# A nanobody on the helical face of a PIN domain

The surface this nanobody covers is mostly helical, with a hydrophobic patch bordered by acidic side chains. It belongs to a PIN domain-containing protein from Cyanophyceae. Every structure and outcome here comes from computation, not measurement.

Target: MNRKKTYIDSGVLLTAFGGIHSISIRANSILNDENREFVSSQFVKLEVLPKAIYHQQQDETDFYEPFFSAVSYWATDSE

Starting nanobody: DVQLQASGGGSVQAGGSLRLSCVASQNMSDIKYAGWYRQVPGSQRERVALIMGSLTFYAGSVEGRFTISRDNAKNSIYLQMNNLKPEDSAVYYCRAYAGRSYWGQGTQVTVSS

The predicted pose of the binder on its target:
């Protein structure tokens, strides 16, 4: 049975990492949901990774990497 | 504050296996992610494996050989290391992130050819 395809934008990732307690918990529950298959775009990568890398925010980049490794399908509209 | 205790290191022949454990003192339910890192003398600490919920990331040099896992009931993070190679020799550190980083004290892994 296929898992629910869920598109994750940069706002969800940023909120999961550094959002306020209740909003951060909701964002993390989405990312931790084993019944979801994640879809994202390379544009999302470009929005969150270069700034974190440039400022040497390894805490933040290490948060994003497991998600990007788990993306099942990369949307092509931002290629 | 979270205190992390790393264990499970040791000496093994190439091709062997080890399982590293990292036990948190409390409050691991709020951990956003955790991971294992390694360092050889004179080099920068390098990322080995990360876990966020059920999502995992592995360095290319260990993918397919190492498995990170987490047991929230035991407040523990594990690294199963299979098919070990001499280049895997290093001090291994566990890390938990919960608004800030918490690091274990390290455990030595030595793989002889």
């Amino acid at each position: 049975m296929n898992r629910k395809k869920t598109y994750i934008d940069s706002g969800v990732l940023l909120t999961a990492f550094g959002g306020i307690h209740s909003i951060s918990i909701r964002a993390n529950s989405i990312l931790n949901d084993e019944n979801r298959e994640f879809v994202s775009s390379q544009f999302v990568k470009l929005e969150v990774l270069p700034k974190a890398i440039y400022h040497q925010q390894q805490d933040e980049t290490d948060f994003y990497e497991p998600f990007f490794s788990a993306v099942s399908y990369w949307a092509t509209d931002s290629e | 504050d979270v205190q992390l205790q790393a264990s499970g290191g040791g000496s093994v022949q190439a091709g062997g296996s080890l399982r590293l454990s990292c036990v948190a003192s409390q409050n691991m339910s709020d951990i956003k992610y955790a991971g294992w890192y390694r360092q050889v003398p004179g080099s920068q600490r390098e990322r080995v494996a990360l876990i966020m919920g059920s999502l995992t990331f592995y360095a290319g040099s260990v993918e397919g050989r190492f498995t990170i896992s987490r047991d929230n009931a035991k407040n523990s993070i594990y690294l199963q290391m299979n098919n070990l190679k001499p280049e895997d020799s290093a001090v291994y550190y566990c890390r938990a992130y919960a608004g800030r980083s918490y690091w274990g004290q390290g455990t030595q892994v030595t793989v002889s050819s």

Numbering runs sequentially along each chain rather than by an antibody scheme. Each variant makes one edit to the incumbent, the best nanobody so far.

## CDR1 and CDR2 along the helices

What does tyrosine 33 to arginine do? This CDR1 residue rests against the target's Asp59, Asp62 and Phe63 and hydrogen-bonds to Asp59's backbone. Predicted affinity is far lower, and no reliable binding pose emerges. Despite the nearby acids, a positive charge apparently cannot replace the ring.

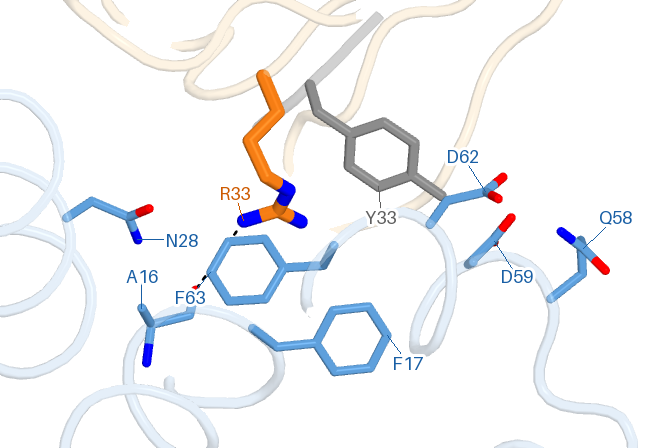
Tyrosine 33 to arginine near Asp59, Asp62 and Phe63, with the old side chain gray, the new one orange and target residues blue. Only one of the repeated predictions is pictured each time, with dashes for its possible hydrogen bonds; the description keeps to bonds found in a majority of the models.

What about tyrosine 33 to phenylalanine, which removes only the hydrogen-bonding hydroxyl? The edit is predicted to be neutral, and the incumbent stays. The ring keeps the same neighbors, suggesting that packing matters more than that bond.

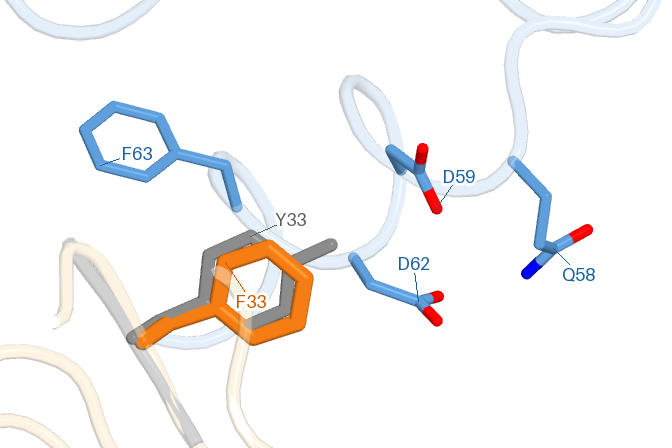
Tyrosine 33 to phenylalanine beside the target's Asp59, Asp62 and Phe63.

How does leucine 55 to serine fare in CDR2, where the leucine touches the target's Phe38, Pro66 and Ala70? This is a better predicted binder and becomes the incumbent. Serine touches only Pro66. The binder's Arg47 loses its salt bridge to Glu65, but its Gly53 backbone gains a hydrogen bond to the target's Asn32. Less bulk may let the loop settle.

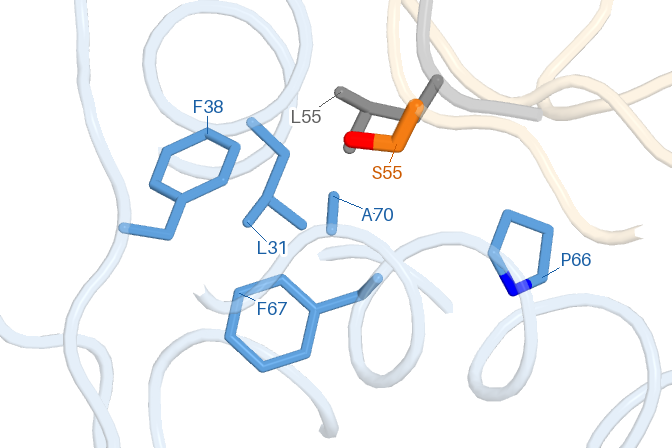
Leucine 55 to serine near the target's Phe38, Pro66 and Ala70.

What follows from lysine 32 to valine? This CDR1 lysine hydrogen-bonds to the target's backbone at Ala16 and Phe17 and lies against Phe63. Predicted affinity is lower. Valine keeps Phe63, but its side chain cannot hydrogen-bond, which probably explains the drop.

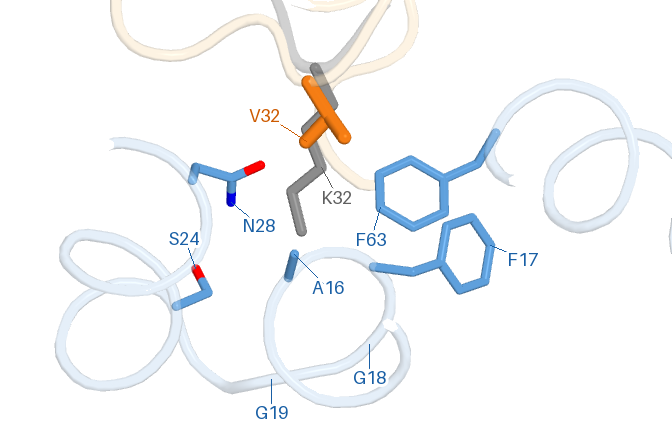
Lysine 32 to valine with the target's Ala16, Phe17 and Phe63.

And serine 54 to tyrosine, where the serine just grazes the target's Glu34? The edit is predicted to be beneficial and is carried forward. Tyrosine meets the target's Asn32 and Glu34 and hydrogen-bonds to the latter, plausibly filling unused space.

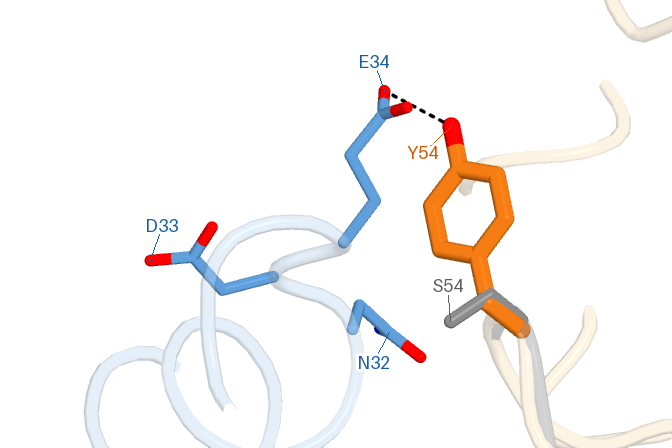
Serine 54 to tyrosine beside the target's Asn32 and Glu34.

## The aspartates and the hydrophobic patch

What happens with arginine 95 to lysine? In CDR3, the arginine forms salt bridges with the target's Asp59 and Asp62. Predicted affinity is higher, making this the incumbent. Lysine pairs with Asp59 alone, while the binder's Tyr33 shifts its hydrogen bond to that aspartate's side chain and Lys32 gains contact with the target's Phe17. The slimmer cation may let its neighbors fit better.

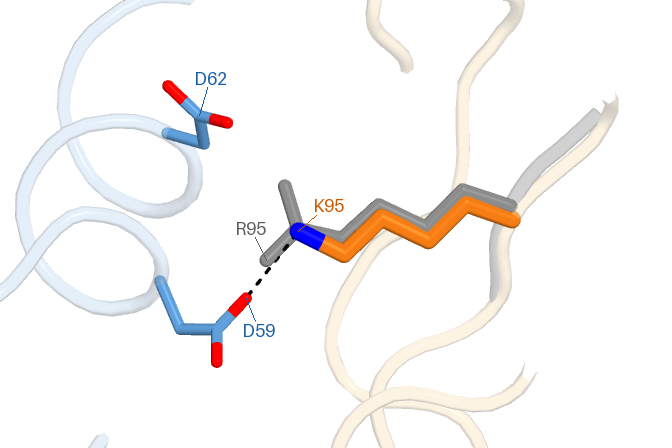
Arginine 95 to lysine facing the target's Asp59 and Asp62.

How does the interface take methionine 52 to phenylalanine? The methionine nestles among the target's Leu31, Phe63, Pro66 and Phe67. The variant is a much poorer predicted binder. The ring picks up the target's Asn32 but loses Phe67, perhaps because it is too rigid to follow methionine's path.

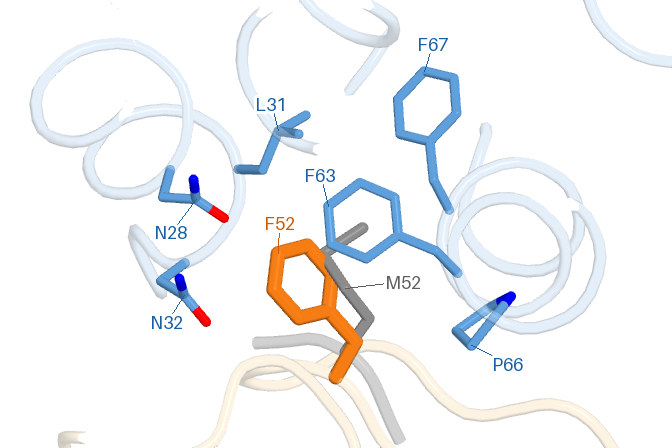
Methionine 52 to phenylalanine among the target's Leu31, Phe63, Pro66 and Phe67.

What of leucine 50 to proline, where the leucine sits against the target's Asp62 and Pro66? This edit is predicted to be beneficial and joins the incumbent. Proline keeps those contacts, the binder's Arg47 regains Glu65, and its Thr56 backbone hydrogen-bonds to the target's Ser69. A compact, rigid residue may position CDR2 more favorably.

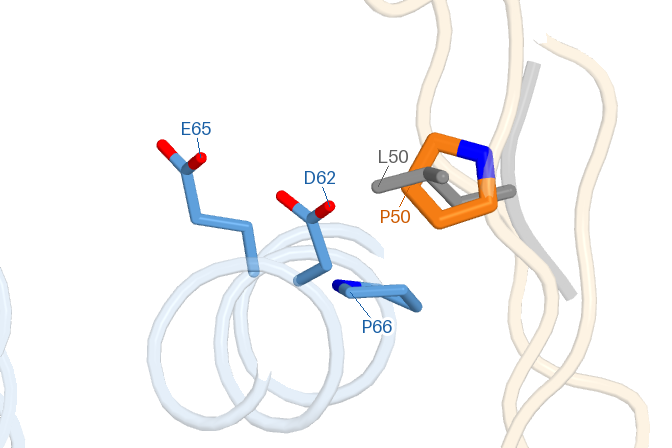
Leucine 50 to proline near the target's Asp62, Glu65 and Pro66.

## The CDR2 tip and the patch beside it

What does tyrosine 54 to threonine change? By now the tyrosine simply leans on the target's Glu34. Predicted affinity is lower. Threonine still touches Glu34, but the binder's Thr56 loses its bond to Ser69, so the ring may help seat the loop.

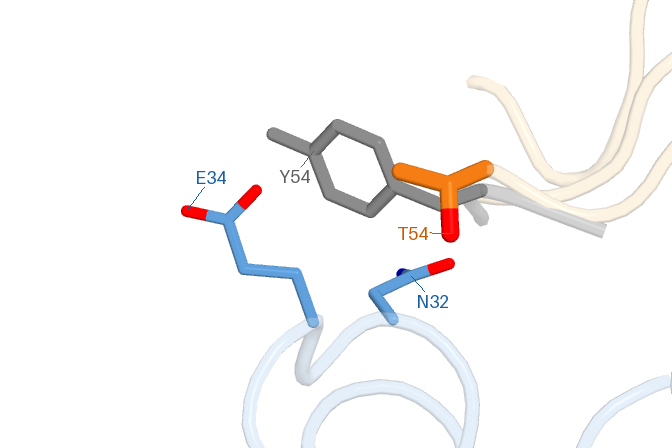
Tyrosine 54 to threonine beside the target's Asn32 and Glu34.

How about methionine 52 to aspartate, amid the target's Leu31, Phe63, Pro66 and Phe67? This is predicted to be strongly deleterious, and the complex cannot be modelled with confidence. Burying a negative charge against hydrophobic side chains is probably too costly.

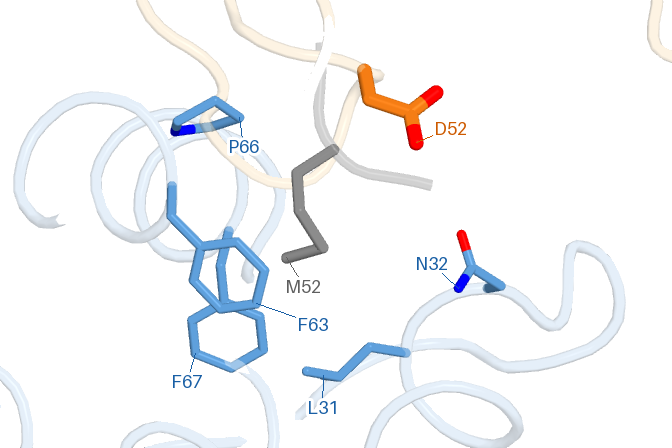
Methionine 52 to aspartate, laid onto the incumbent's pose, near the target's Leu31, Phe63 and Phe67.

Where does tyrosine 54 to isoleucine lead, replacing the ring on the target's Glu34? It gives a poorer predicted binder. Isoleucine touches the target's Asn32, Glu34 and Phe38, and the binder's Lys32 gains a hydrogen bond to Ser24. These added contacts do not explain the decline.

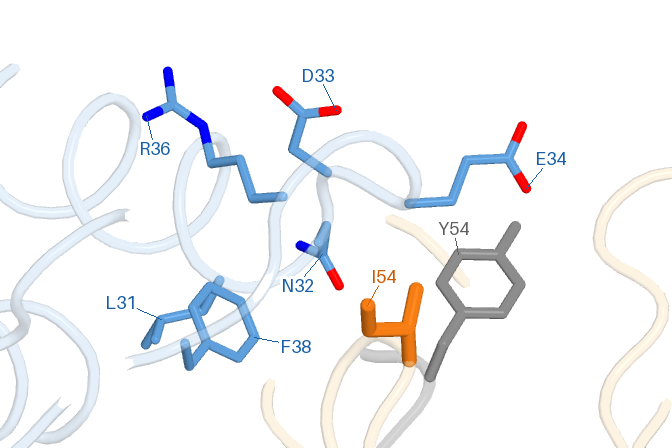
Tyrosine 54 to isoleucine with the target's Asn32, Glu34 and Phe38.

## CDR3 and the central contacts

What is the effect of tyrosine 97 to asparagine? This CDR3 ring lies against the target's Phe17 and Asp59. The edit is predicted to be deleterious. Asparagine only brushes Asp59 and misses Phe17, so lost aromatic packing is the likely cause.

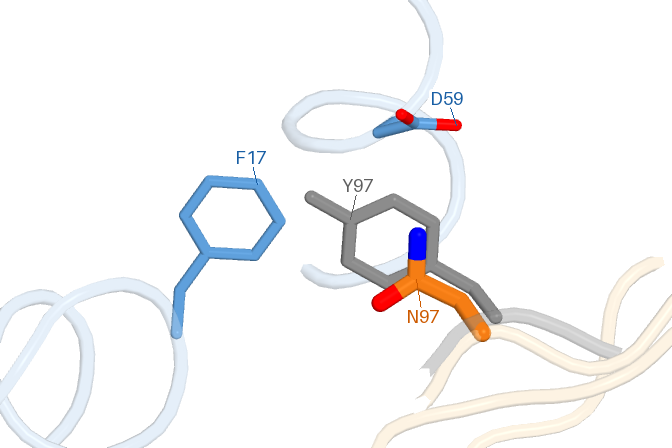
Tyrosine 97 to asparagine near the target's Phe17 and Asp59.

How does methionine 52 to phenylalanine behave now that the binder carries Pro50? Methionine still contacts the target's Leu31, Phe63, Pro66 and Phe67. Predicted affinity is much lower. Phe67 is again lost, as is the binder's Thr56 bond to Ser69, reinforcing the idea of a shape mismatch.

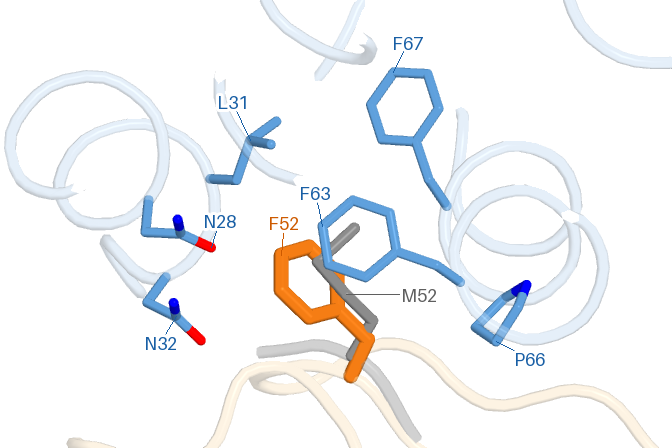
Methionine 52 to phenylalanine amid the target's Leu31, Phe63, Pro66 and Phe67.

What comes of lysine 95 to methionine, where the lysine pairs with the target's Asp59? The result is a far poorer predicted binder with no dependable pose. Methionine is similar in size but uncharged, so the positive charge shared by lysine and arginine appears crucial.

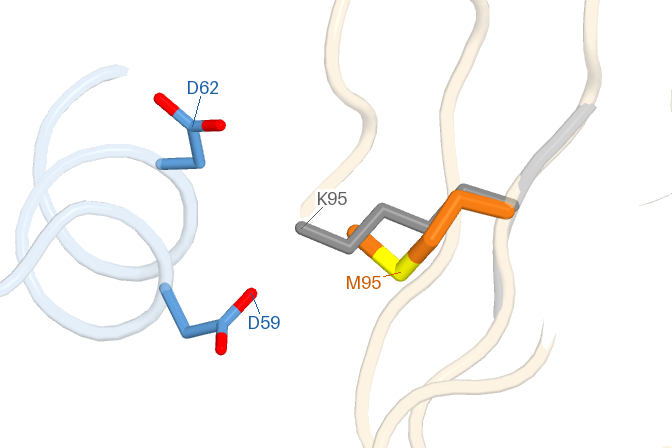
Lysine 95 to methionine, placed on the incumbent's pose, by the target's Asp59 and Asp62.

## Along CDR2 and across to CDR1

What about serine 55 to leucine, restoring the original residue where serine touches the target's Pro66? Predicted affinity is lower. Leucine reaches the target's Phe38, Pro66, Phe67 and Ala70, but the binder's Thr56 lets go of Ser69. Bulk here seems to cost the loop a backbone hydrogen bond, as it did at the start.

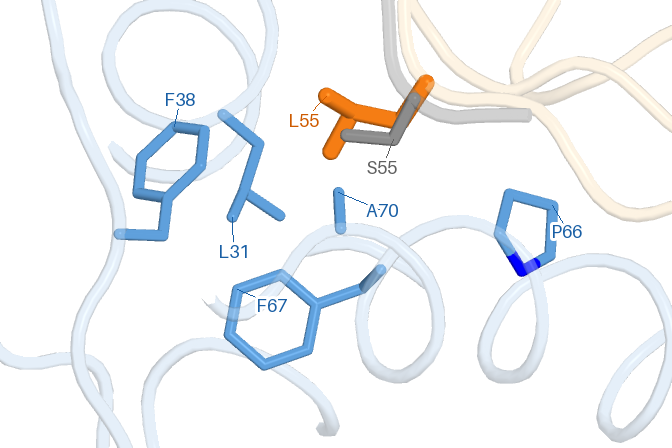
Serine 55 to leucine near the target's Phe38, Pro66, Phe67 and Ala70.

How does proline 50 to tryptophan play out, with proline resting on the target's Asp62 and Pro66? It is predicted to be highly deleterious. Tryptophan keeps only Pro66, which the binder's Met52 and Ser55 no longer reach. The large ring probably wedges CDR2 away from the helix.

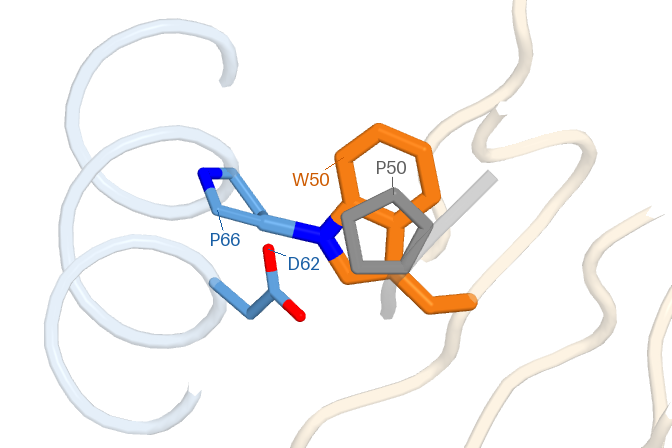
Proline 50 to tryptophan beside the target's Asp62 and Pro66.

What does glycine 53 to asparagine do, given that glycine's backbone hydrogen-bonds to the target's Asn32? Predicted affinity is far lower. Asparagine touches that residue and bonds to its backbone, but the binder's Thr56 loses Ser69. The turn may need glycine's flexibility, though the contacts alone hardly explain so large a fall.

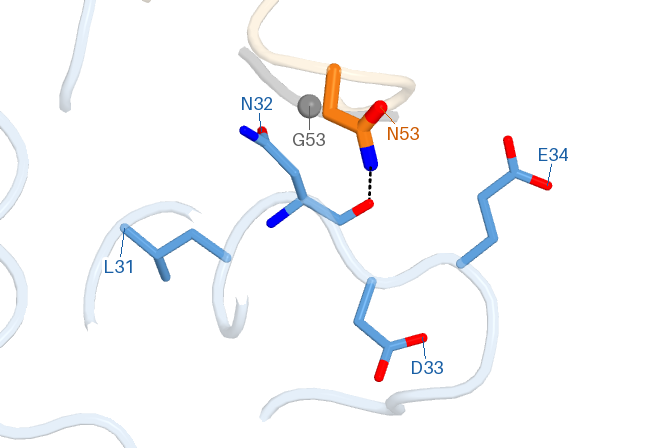
Glycine 53 to asparagine next to the target's Asn32.

And tyrosine 33 to asparagine, where the ring covers the target's Asp59, Asp62 and Phe63 and hydrogen-bonds to Asp59? This variant is a poorer predicted binder. Asparagine keeps Phe63 and bonds to Asp62's backbone, but loses Asp59. As with arginine, polar chemistry seems an inadequate substitute for an aromatic ring.

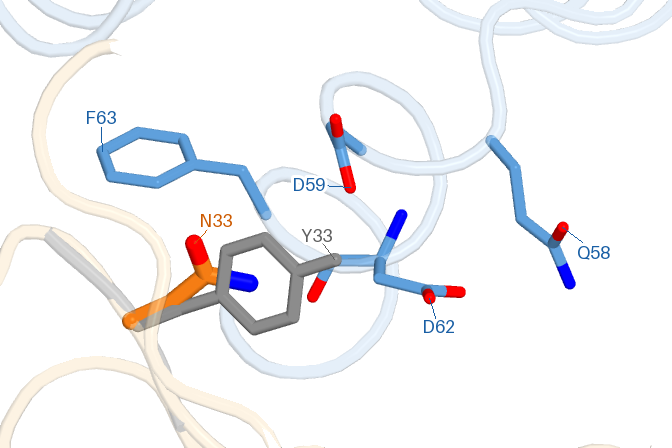
Tyrosine 33 to asparagine with the target's Asp59, Asp62 and Phe63.

What happens with tyrosine 54 to asparagine, opposite the target's Glu34? The edit is predicted to be deleterious. Asparagine makes only glancing contact with the target's Asn32 and Glu34, and the binder's Thr56 bond to Ser69 disappears. Tyrosine outranks every smaller residue tried here, which hints that its broad ring matters.

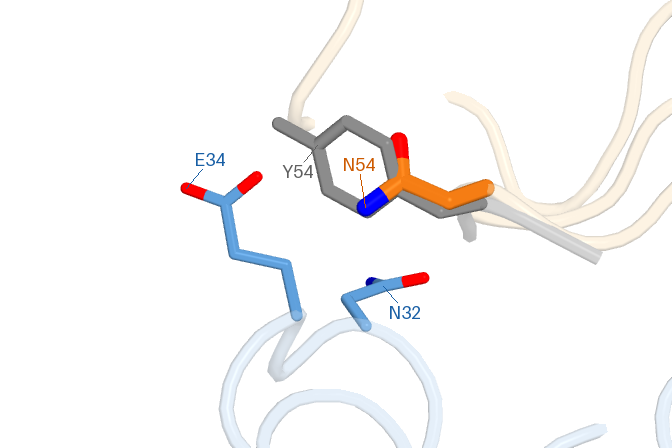
Tyrosine 54 to asparagine near the target's Asn32 and Glu34.

## What this surface wants

The best design combines leucine 55 to serine, serine 54 to tyrosine, arginine 95 to lysine and leucine 50 to proline. Its interface is confidently modelled, and its predicted affinity is far higher than the starting nanobody's.

Final nanobody: DVQLQASGGGSVQAGGSLRLSCVASQNMSDIKYAGWYRQVPGSQRERVAPIMGYSTFYAGSVEGRFTISRDNAKNSIYLQMNNLKPEDSAVYYCKAYAGRSYWGQGTQVTVSS

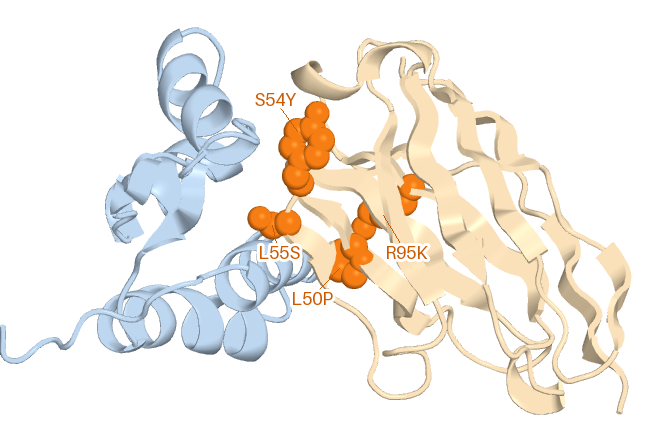
The final complex, with the target pale blue, the binder pale orange and side chains that differ from the start as orange spheres.

The predictions favor a flexible hydrophobic residue, Met52, against the target's Leu31, Phe63, Pro66 and Phe67. They favor a positive charge at binder position 95, preferably lysine, facing Asp59, and Lys32 reaching the target's backbone at Ala16 and Phe17. Aromatic rings suit binder positions 33, 54 and 97. The framework's Tyr37 and Arg47 also engage the target's acidic edge, though neither was varied.

In CDR2, the predictions prefer compact Pro50, Gly53 and Ser55, with backbone hydrogen bonds from the loop to the target's Asn32 and Ser69. They disfavor extra bulk at those positions, a ring or negative charge at 52, arginine at 33 and an uncharged residue at 95. On this surface, more contacts do not reliably mean a better predicted binder.